Minibinder substitutions against a Corynebacterium Rrf2 family regulator

Target, an Rrf2 family transcriptional regulator from Corynebacterium (possibly one domain of it): MHLTTFADLGLRTLMVLGDLQPGQRVTISDLATRINGSTNHVAKVNARLVELGWVAAVRGRNGGVYLADDTRQASVGKILRQLEGPGEVVDCEGGQNCPLASRDCALRSRLAAAREAFFAELDGDTIGDLIANTAPAPFGENPTRQALGLPRTQQSSGVTA

Starting design, a 90-residue minibinder: GGALDELAEIMEERAEEFLKSDDDDTSGDPFDDALEELREFVEENGLTKEELEELLDYFEEKQDEYDEEGNLEAVFMYEEYMDEVERLLA

Predicted structure:
């Protein structure tokens, strides 16, 4: 079973954006390079991810994309279902109509359950945990659009006592 | 006038082609092709720094219009147009 290119690029997007420092963002062209996708596909994928609320975009000059606030807490299985959409593992109703499709095919039913089990396995995983458990990108090899991407407030902690 | 109005129409036409493109189309990348056409037009017509600043303002206005419509694909395309013009100004 293969993920669609759309869903694959969507998950790659979330993992790569998770490596950004606070305040950093990347253009669609830079992101496409980082995830090895065409700029066309990556733009459409990110438009969907923004619509779903998993990616945020800064408009205007020096704009770009980054993870939305709640994305690290999001279920991987939920996101994957959103990106894959409805569908079946096999094409029972397609151009080569399977004669079993109208006969309550048990194979079709079992394959649908297997597809759901694939997504359900990921329901307990969060994007944030997967990012945290993945080695960070090599230092200095991923050019980013500089937002002067260091946090605007470096942590000099205030007095809390 | 003249050249800037023509370029604005060209870039909008390329944005419309991008918006119609299939996610699975492998025959090219209309996004990258549009950016190359923008660069070539600026060079061939010798657009001035002032004209490029006007173009940036126009692209930002177009992006705002698409953003109000919720057309995020077009928002991203006009973002890349602005980035390319800023590179040419640098």
């Amino acid at each position: 079973m293969h993920l669609t290119t759309f869903a694959d690029l969507g998950l790659r997007t979330l993992m790569v954006l998770g490596d950004l420092q606070p305040g950093q963002r990347v253009t669609i062209s830079d992101l496409a390079t980082r995830i090895n996708g065409s700029t066309n596909h990556v733009a459409k994928v990110n438009a969907r991810l923004v619509e779903l609320g998993w990616v945020a975009a800064v408009r205007g000059r020096n704009g770009g994309v980054y993870l939305a606030d709640d994305t690290r807490q999001a279920s991987v299985g939920k996101i994957l279902r959103q990106l894959e959409g409805p569908g079946e593992v096999v094409d029972c109703e397609g151009g080569q109509n399977c004669p079993l499709a109208s006969r309550d095919c048990a194979l079709r039913s079992r394959l649908a359950a297997a597809r759901e089990a694939f997504f359900a396995e990921l329901d307990g995983d969060t994007i944030g945990d997967l990012i945290a458990n993945t080695a960070p990108a090599p230092f200095g090899e991923n050019p980013t659009r500089q937002a002067l991407g260091l946090p605007r407030t470096q942590q000099s902690s205030g007095v809390t006592a | 006038g003249g050249a800037l109005d023509e370029l604005a129409e060209i870039m909008e036409e390329r944005a419309e082609e991008f918006l119609k493109s299939d996610d699975d189309d492998t025959s090219g990348d209309p996004f990258d092709d549009a950016l190359e056409e923008l660069r070539e037009f600026v060079e061939e017509n010798g657009l001035t720094k002032e004209e490029l600043e006007e173009l940036l303002d126009y692209f930002e206005e177009k992006q705002d219009e698409y953003d109000e419509e919720g057309n995020l694909e077009a928002v991203f395309m006009y973002e890349e147009y602005m980035d390319e013009v800023e590179r040419l100004l640098a």

The site includes a helical stretch of the target from Thr39 to Glu51, nearby Ile28 and Ser29, and a loop from Arg59 to Gly63 between two strands. All structures and effects on binding here are computed estimates that only experiments could confirm. Each trial makes substitutions in the binder and is compared with the current lead, initially the starting design.

Trial 1 is p.Phe76Ser + p.Glu79Trp, both in helix 4. Phe76 packs against target Ile28, Asn46, Ala47, Ala57 and Val65, while Glu79 hydrogen bonds to the backbone of target Gly60 and Gly63. The variant ranks far lower, and no reliable binding arrangement emerges. Serine probably leaves a hydrophobic patch unfilled, and tryptophan may crowd the loop.

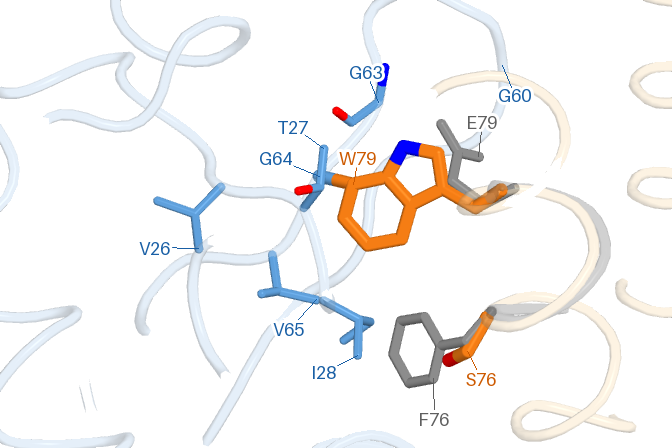
Substitutions p.Phe76Ser + p.Glu79Trp near target Ile28, Gly60, Gly63 and Val65, with old side chains gray, new ones orange and target residues blue. Only one of the repeated predictions is pictured each time, with dashes for its possible hydrogen bonds; the text follows the consensus of the predictions, so the two can differ.

Trial 2 is p.Pro30Gln + p.Val75Tyr. Pro30, in helix 2, rests on target Asn40, and Val75, in helix 4, on target Arg59. The result is a predicted loss. Gln30 hydrogen bonds to Asn40 and Tyr75 reaches target Ala57 and the Val58 backbone, but binder Ser21 and Asp29 lose hydrogen bonds to target Asn40 and Thr39, respectively. Proline's rigidity may help hold that region in place.

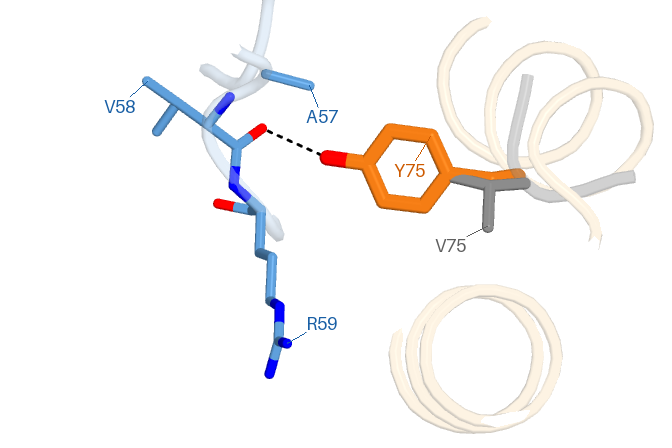
Substitution p.Val75Tyr with target Ala57, Val58 and Arg59.

Trial 3 is p.Phe18Met + p.Leu72Ser. Phe18, in helix 1, lies against target Asn40, Ala43 and Lys44; Leu72, in helix 4, covers target Ala47 and Val50. This pair ranks lower. Met18 keeps only a backbone hydrogen bond to Lys44, and Ser72 falls short of Val50, so reduced nonpolar packing is the likely cost.

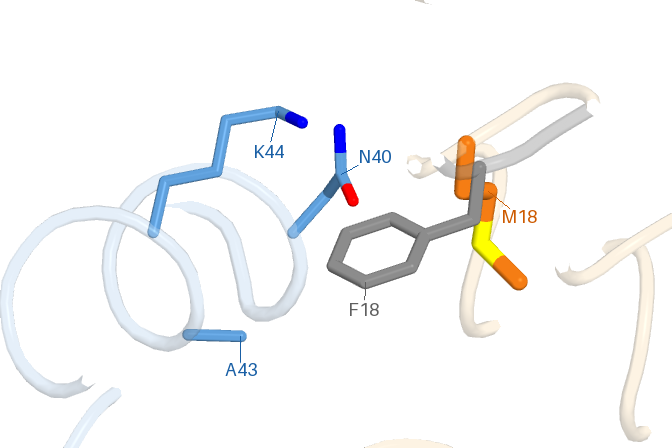
Substitution p.Phe18Met with target Asn40, Ala43 and Lys44.

Trial 4 is p.Glu60Gln + p.Leu72Arg. Glu60, in helix 3, forms a salt bridge with target Arg61, and Leu72 sits on target Ala47 and Val50. A large predicted loss follows. Arg72 keeps that packing and reaches target Glu51, but Gln60 only grazes the loop, and binder Leu56 and Asp57 also let go of Arg61. A loosened hold on the loop or a charge on a nonpolar patch could be responsible.

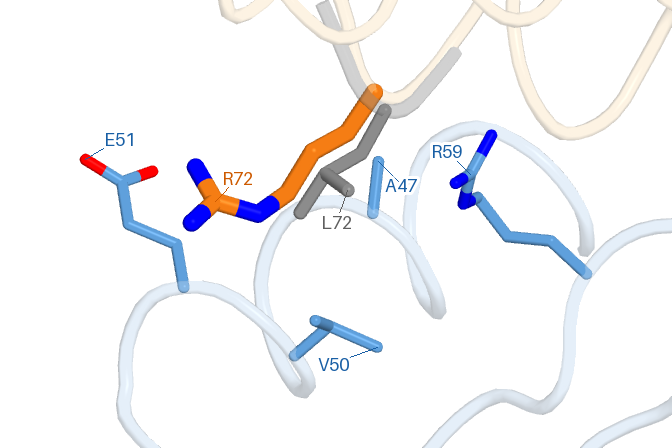
Substitution p.Leu72Arg with target Ala47, Val50, Glu51 and Arg59.

Trial 5 is p.Leu72His + p.Glu86Asp. Leu72 touches target Ala47 and Val50, and Glu86, in helix 4, leans on target Arg61. The ranking is essentially unchanged, so the current lead stays. His72 retains the packing and extends to target Glu51. Asp86 forms a salt bridge with Arg61 as binder Asp57 and Glu60 lose theirs, which may amount to an even exchange.

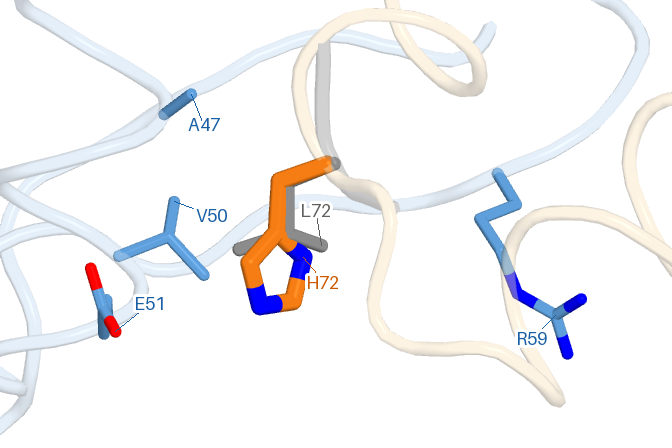
Substitution p.Leu72His with target Ala47, Val50, Glu51 and Arg59.

Trial 6 is p.Asp23Phe + p.Glu86Asp. Asp23, in a binder loop, makes only a backbone hydrogen bond to target His41, while Glu86 rests on target Arg61. The variant ranks higher and becomes the current lead, carrying both substitutions forward. Phe23 keeps the hydrogen bond and packs against target Thr5, Phe6, His41, Lys44 and Val45. Asp86 repeats the salt bridge exchange of trial 5, which brought no gain there, so the ring covering a largely nonpolar surface is the likelier cause.

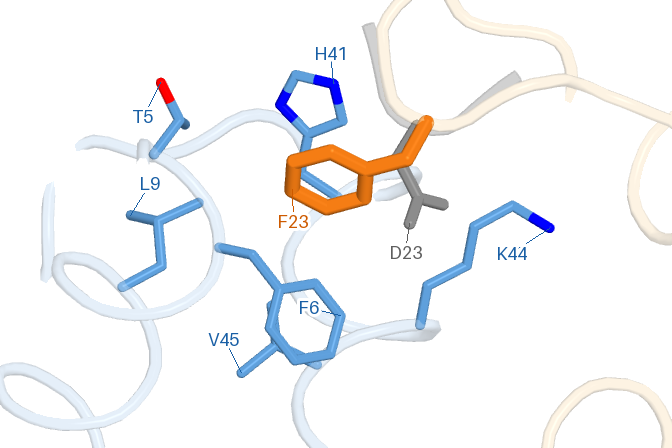
Substitution p.Asp23Phe with target Thr5, Phe6, Leu9, His41, Lys44 and Val45.

Trial 7 is p.Glu73Gln + p.Asp83Tyr, both in helix 4. Glu73 forms a salt bridge with target Lys44, and Asp83 just brushes target Thr27. The variant ranks level with the current lead and is set aside. Gln73 hydrogen bonds to Lys44 and Tyr83 packs on Thr27, suggesting that a neutral polar partner can serve this lysine.

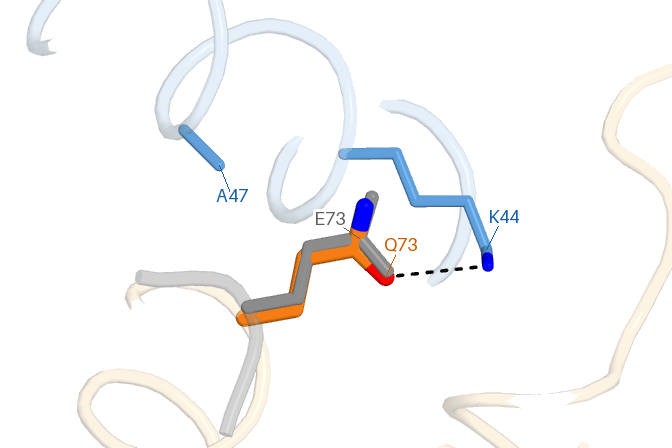
Substitution p.Glu73Gln with target Lys44 and Ala47.

Trial 8 is p.Phe76Leu + p.Glu80Asp. Phe76 spans target Ile28, Asn46, Ala47, Ala57 and Val65; Glu80, a helical turn away, hydrogen bonds to target Ser29 and the backbone of Ile28 and Ser29. The pair gives a predicted gain, and both substitutions enter the current lead. Leu76 keeps Ile28, Asn46 and Ala47, while Asp80 preserves the hydrogen bonds and adds packing on target Thr27. Binder Phe31 now reaches Ile28 too. Shorter side chains may let the surfaces settle closer, though neither substitution is tested alone.

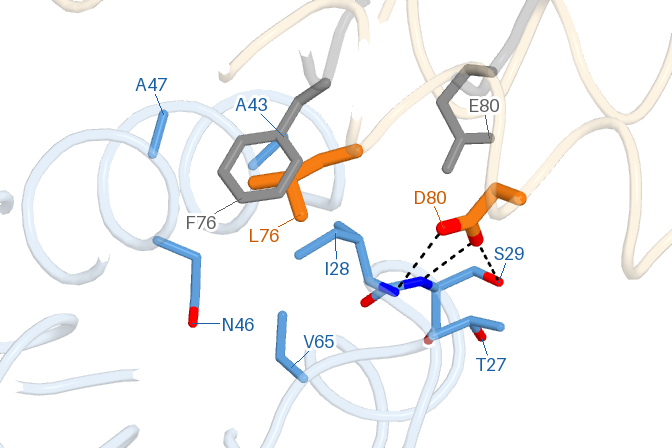
Substitutions p.Phe76Leu + p.Glu80Asp with target Thr27, Ile28, Ser29, Asn46 and Ala47.

Trial 9 is p.Gln63Met + p.Glu79Thr. Gln63, in helix 3, packs on target Arg59 and hydrogen bonds to the Gly60 backbone; Glu79 bonds to the backbone of target Gly60 and Gly63. The design ranks much lower. It docks differently, with Met63 on target Thr39 and Thr79 on target Asn40. Removing both sets of hydrogen bonds plausibly releases the loop.

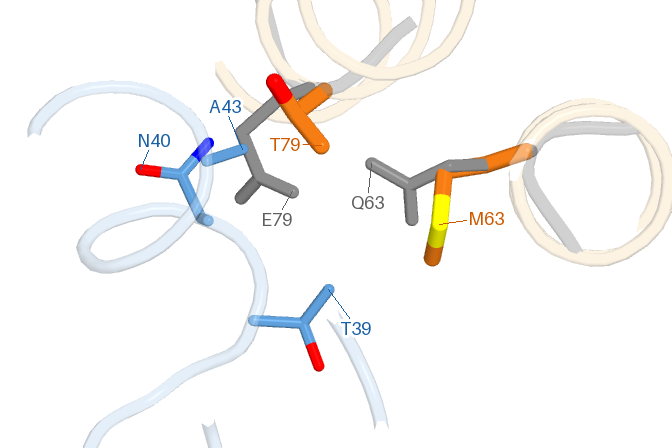
Substitutions p.Gln63Met + p.Glu79Thr near target Thr39, Asn40 and Ala43, with the old binder overlaid on the new pose.

Trial 10 is p.Leu72Tyr + p.Glu79Ala. In the current lead, Leu72 contacts target Ala47, Val50 and Glu51, and Glu79 bonds to the target loop's backbone. There is no appreciable predicted change, and neither is kept. Tyr72 covers the same residues, while Ala79 scarcely meets the loop. The Glu79 hydrogen bonds thus seem dispensable with binder Gln63 present, unless tyrosine offsets their loss.

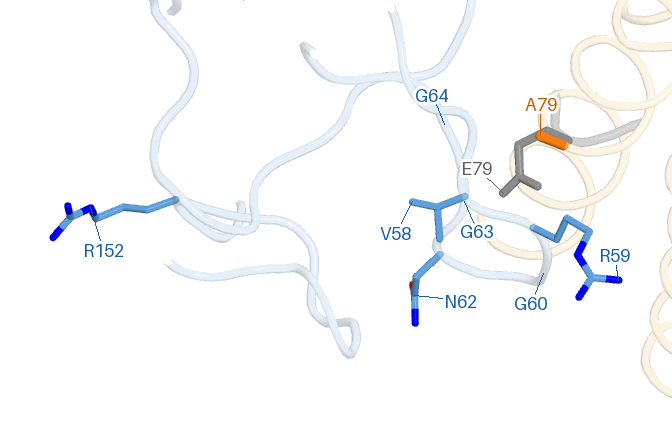
Substitution p.Glu79Ala beside the target loop, including Gly60, Gly63 and Gly64.

Trial 11 is p.Phe31Leu + p.Asp83Phe. Phe31, in helix 2, packs against target Ile28, Thr39, Asn40 and Ala43, and Asp83 against target Thr27. The outcome is a predicted loss. Leu31 gives up Asn40 and Ala43, whereas Phe83 stays on Thr27. Since tyrosine at 83 appears tolerated in trial 7, the missing ring at 31 is the stronger suspect.

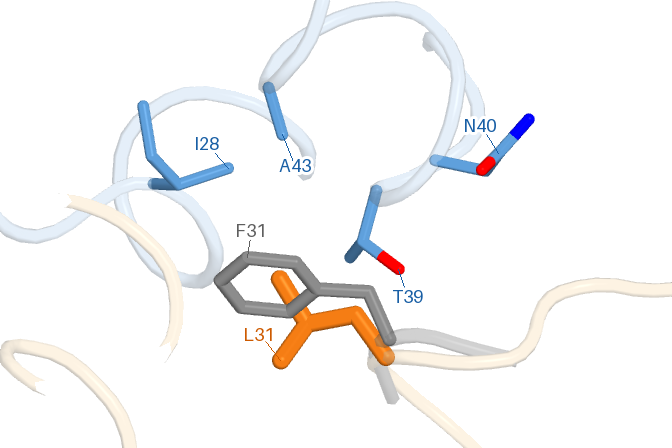
Substitution p.Phe31Leu with target Ile28, Thr39, Asn40 and Ala43.

Trial 12 is p.Asp29Arg + p.Asp86Trp. Asp29, in a binder loop, hydrogen bonds to the backbone of target Thr39 and Asn40, and Asp86 pairs with target Arg61. This variant ranks lower. Arg29 hardly reaches Asn40, probably because it cannot replace an acid as an acceptor for backbone amides. Trp86 packs on target Gly60 and Arg61, but its position's salt bridge is gone, as is that of binder Glu53.

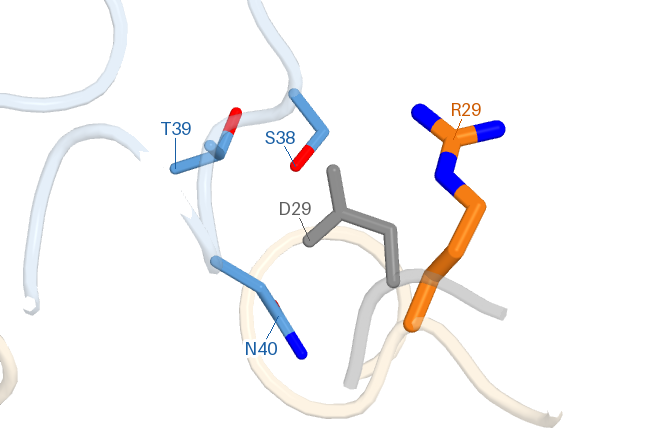
Substitution p.Asp29Arg with target Ser38, Thr39 and Asn40.

Trial 13 is p.Phe18Leu + p.Leu72Phe. Phe18 rests on target Asn40, Ala43 and Lys44, and Leu72 on target Ala47, Val50 and Glu51. Together they bring a predicted loss. Phe72 keeps the same partners, but Leu18, like methionine earlier, retains only the backbone hydrogen bond, and binder Phe23 slips off target Val45. Position 18 appears to need its ring.

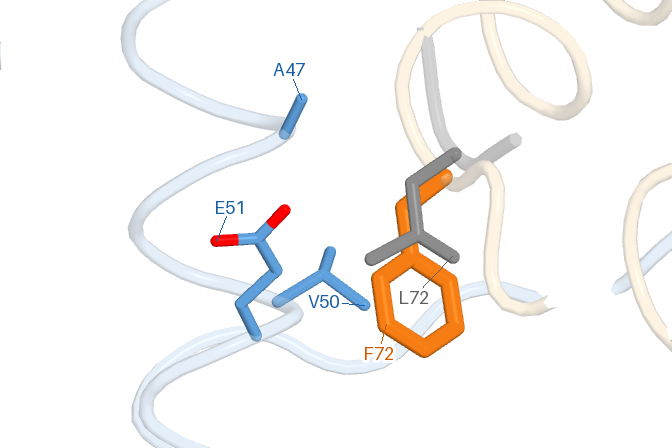
Substitution p.Leu72Phe with target Ala47, Val50 and Glu51.

Trial 14 is p.Phe23Met + p.Phe31Leu. Phe23 covers target Thr5, Phe6, His41, Lys44 and Val45, while Phe31 covers target Ile28, Thr39, Asn40 and Ala43. The predicted loss is large. Met23 misses Val45, and Leu31 again misses Asn40 and Ala43. The drop exceeds that of trial 11, which suggests that both rings contribute.

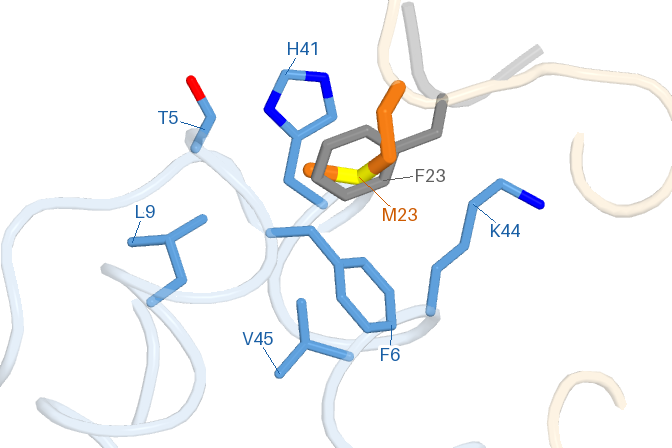
Substitution p.Phe23Met with target Thr5, Phe6, His41, Lys44 and Val45.

Trial 15 is p.Glu53Gln + p.Leu76Val. Glu53, in helix 3, forms a salt bridge with target Arg61, and Leu76 packs against target Ile28, Asn46 and Ala47. The variant ranks far below the current lead. The binder shifts, Gln53 has no lasting target contact, and Val76 touches Ile28 and Ala43 instead. Valine may be too short here, and the lost charge may add to the cost.

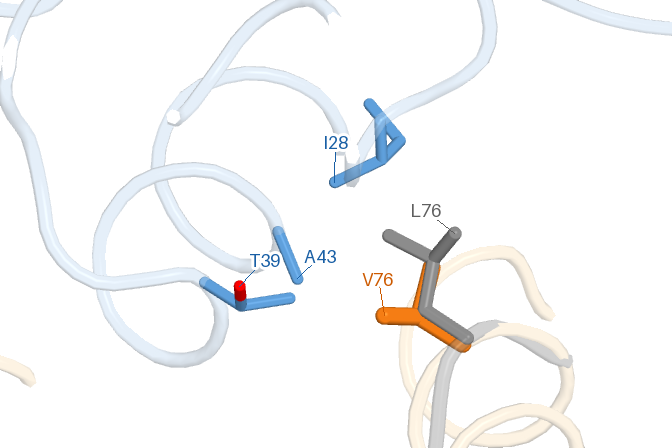
Substitution p.Leu76Val with target Ile28, Thr39 and Ala43, the old binder overlaid on the new pose.

Trial 16 is p.Asp32Glu + p.Asp67Asn. Asp32, in helix 2, only skims target Thr39; Asp67, in helix 3, forms a salt bridge with target Arg59. The ranking holds steady and the current lead remains. Glu32 stays peripheral, and Asn67 packs on Arg59 and hydrogen bonds to it, apparently an adequate replacement for the charge pair.

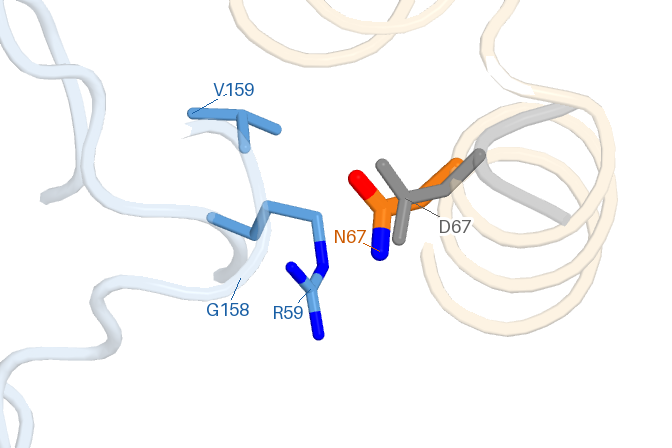
Substitution p.Asp67Asn with target Arg59, Gly158 and Val159.

Trial 17 is p.Glu53Ser + p.Met82Glu. Glu53 pairs with target Arg61, and Met82, in helix 4, lies on target Gly60. The design ranks much lower. Ser53 makes no stable contact, and Glu82 largely leaves Gly60. Together with trial 15, this points to the Glu53 salt bridge, although lost methionine packing could matter as well.

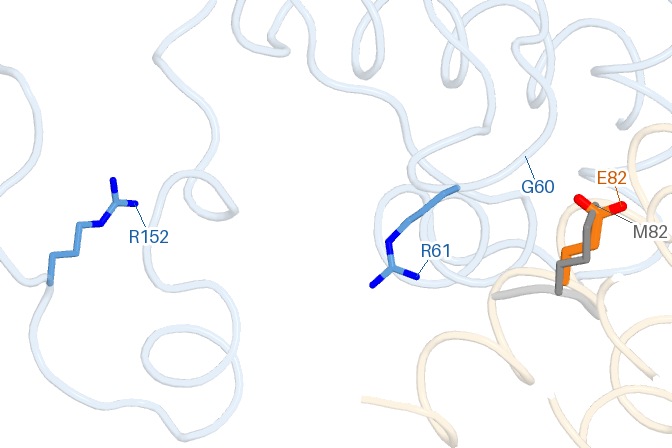
Substitution p.Met82Glu with target Gly60, Arg61 and Arg152.

Trial 18 is p.Gln63Arg + p.Glu79Pro. Gln63 contacts target Arg59 and the Gly60 backbone, and Glu79 bonds to the backbone of target Gly60 and Gly63. A predicted loss results. Arg63 puts positive charge beside Arg59, and Pro79 packs on target Gly63 and Gly64 without hydrogen bonds. Charge repulsion and a proline within helix 4 are both plausible causes.

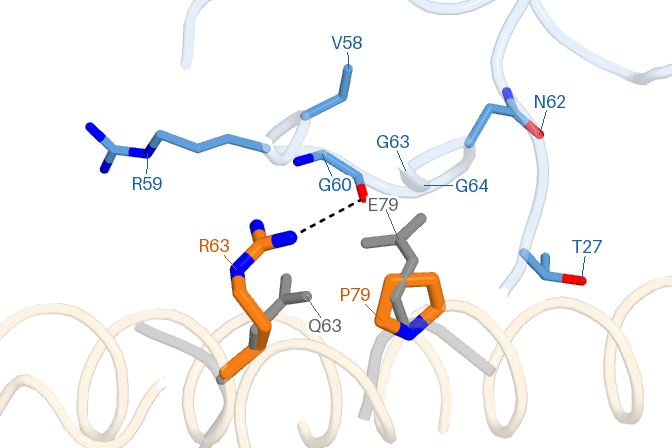
Substitutions p.Gln63Arg + p.Glu79Pro with target Arg59, Gly60, Gly63 and Gly64.

The best design is the one from trial 8, carrying p.Asp23Phe + p.Phe76Leu + p.Glu80Asp + p.Glu86Asp. It ranks far higher than the starting design, and its interface is predicted with confidence.

Final design: GGALDELAEIMEERAEEFLKSDFDDTSGDPFDDALEELREFVEENGLTKEELEELLDYFEEKQDEYDEEGNLEAVLMYEDYMDEVDRLLA

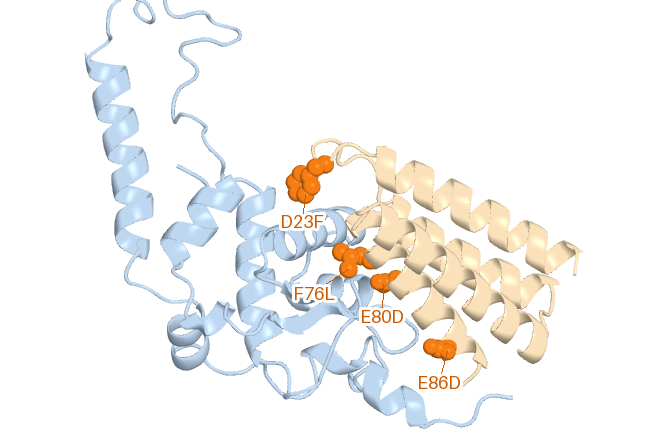
The whole final complex, with the target pale blue, the binder pale orange and side chains that differ from the start as orange spheres.

The predictions favor aromatic rings at binder positions 18, 23 and 31, packed along the target helix from Thr39 to Val45, with Phe23 also reaching target Thr5 and Phe6. They favor leucine at 76 against target Ile28, Asn46 and Ala47, together with aspartate at 80. Acids suit binder positions 29 and 80, facing target backbone, and 53 and 86, facing target Arg61, while glutamine at 63 holds the loop backbone. Binder position 72 appears to accept leucine, histidine or tyrosine, and neutral amides seem adequate at 67 and 73.

Since all substitutions come in pairs, these assignments are inferences. The predictions disfavor replacing the three rings with methionine or leucine, shrinking position 76 to valine or serine, and removing the charge at 53. They also argue against arginine at 29, 63 or 72, and against stripping the loop's hydrogen bonds from binder positions 63 and 79 together.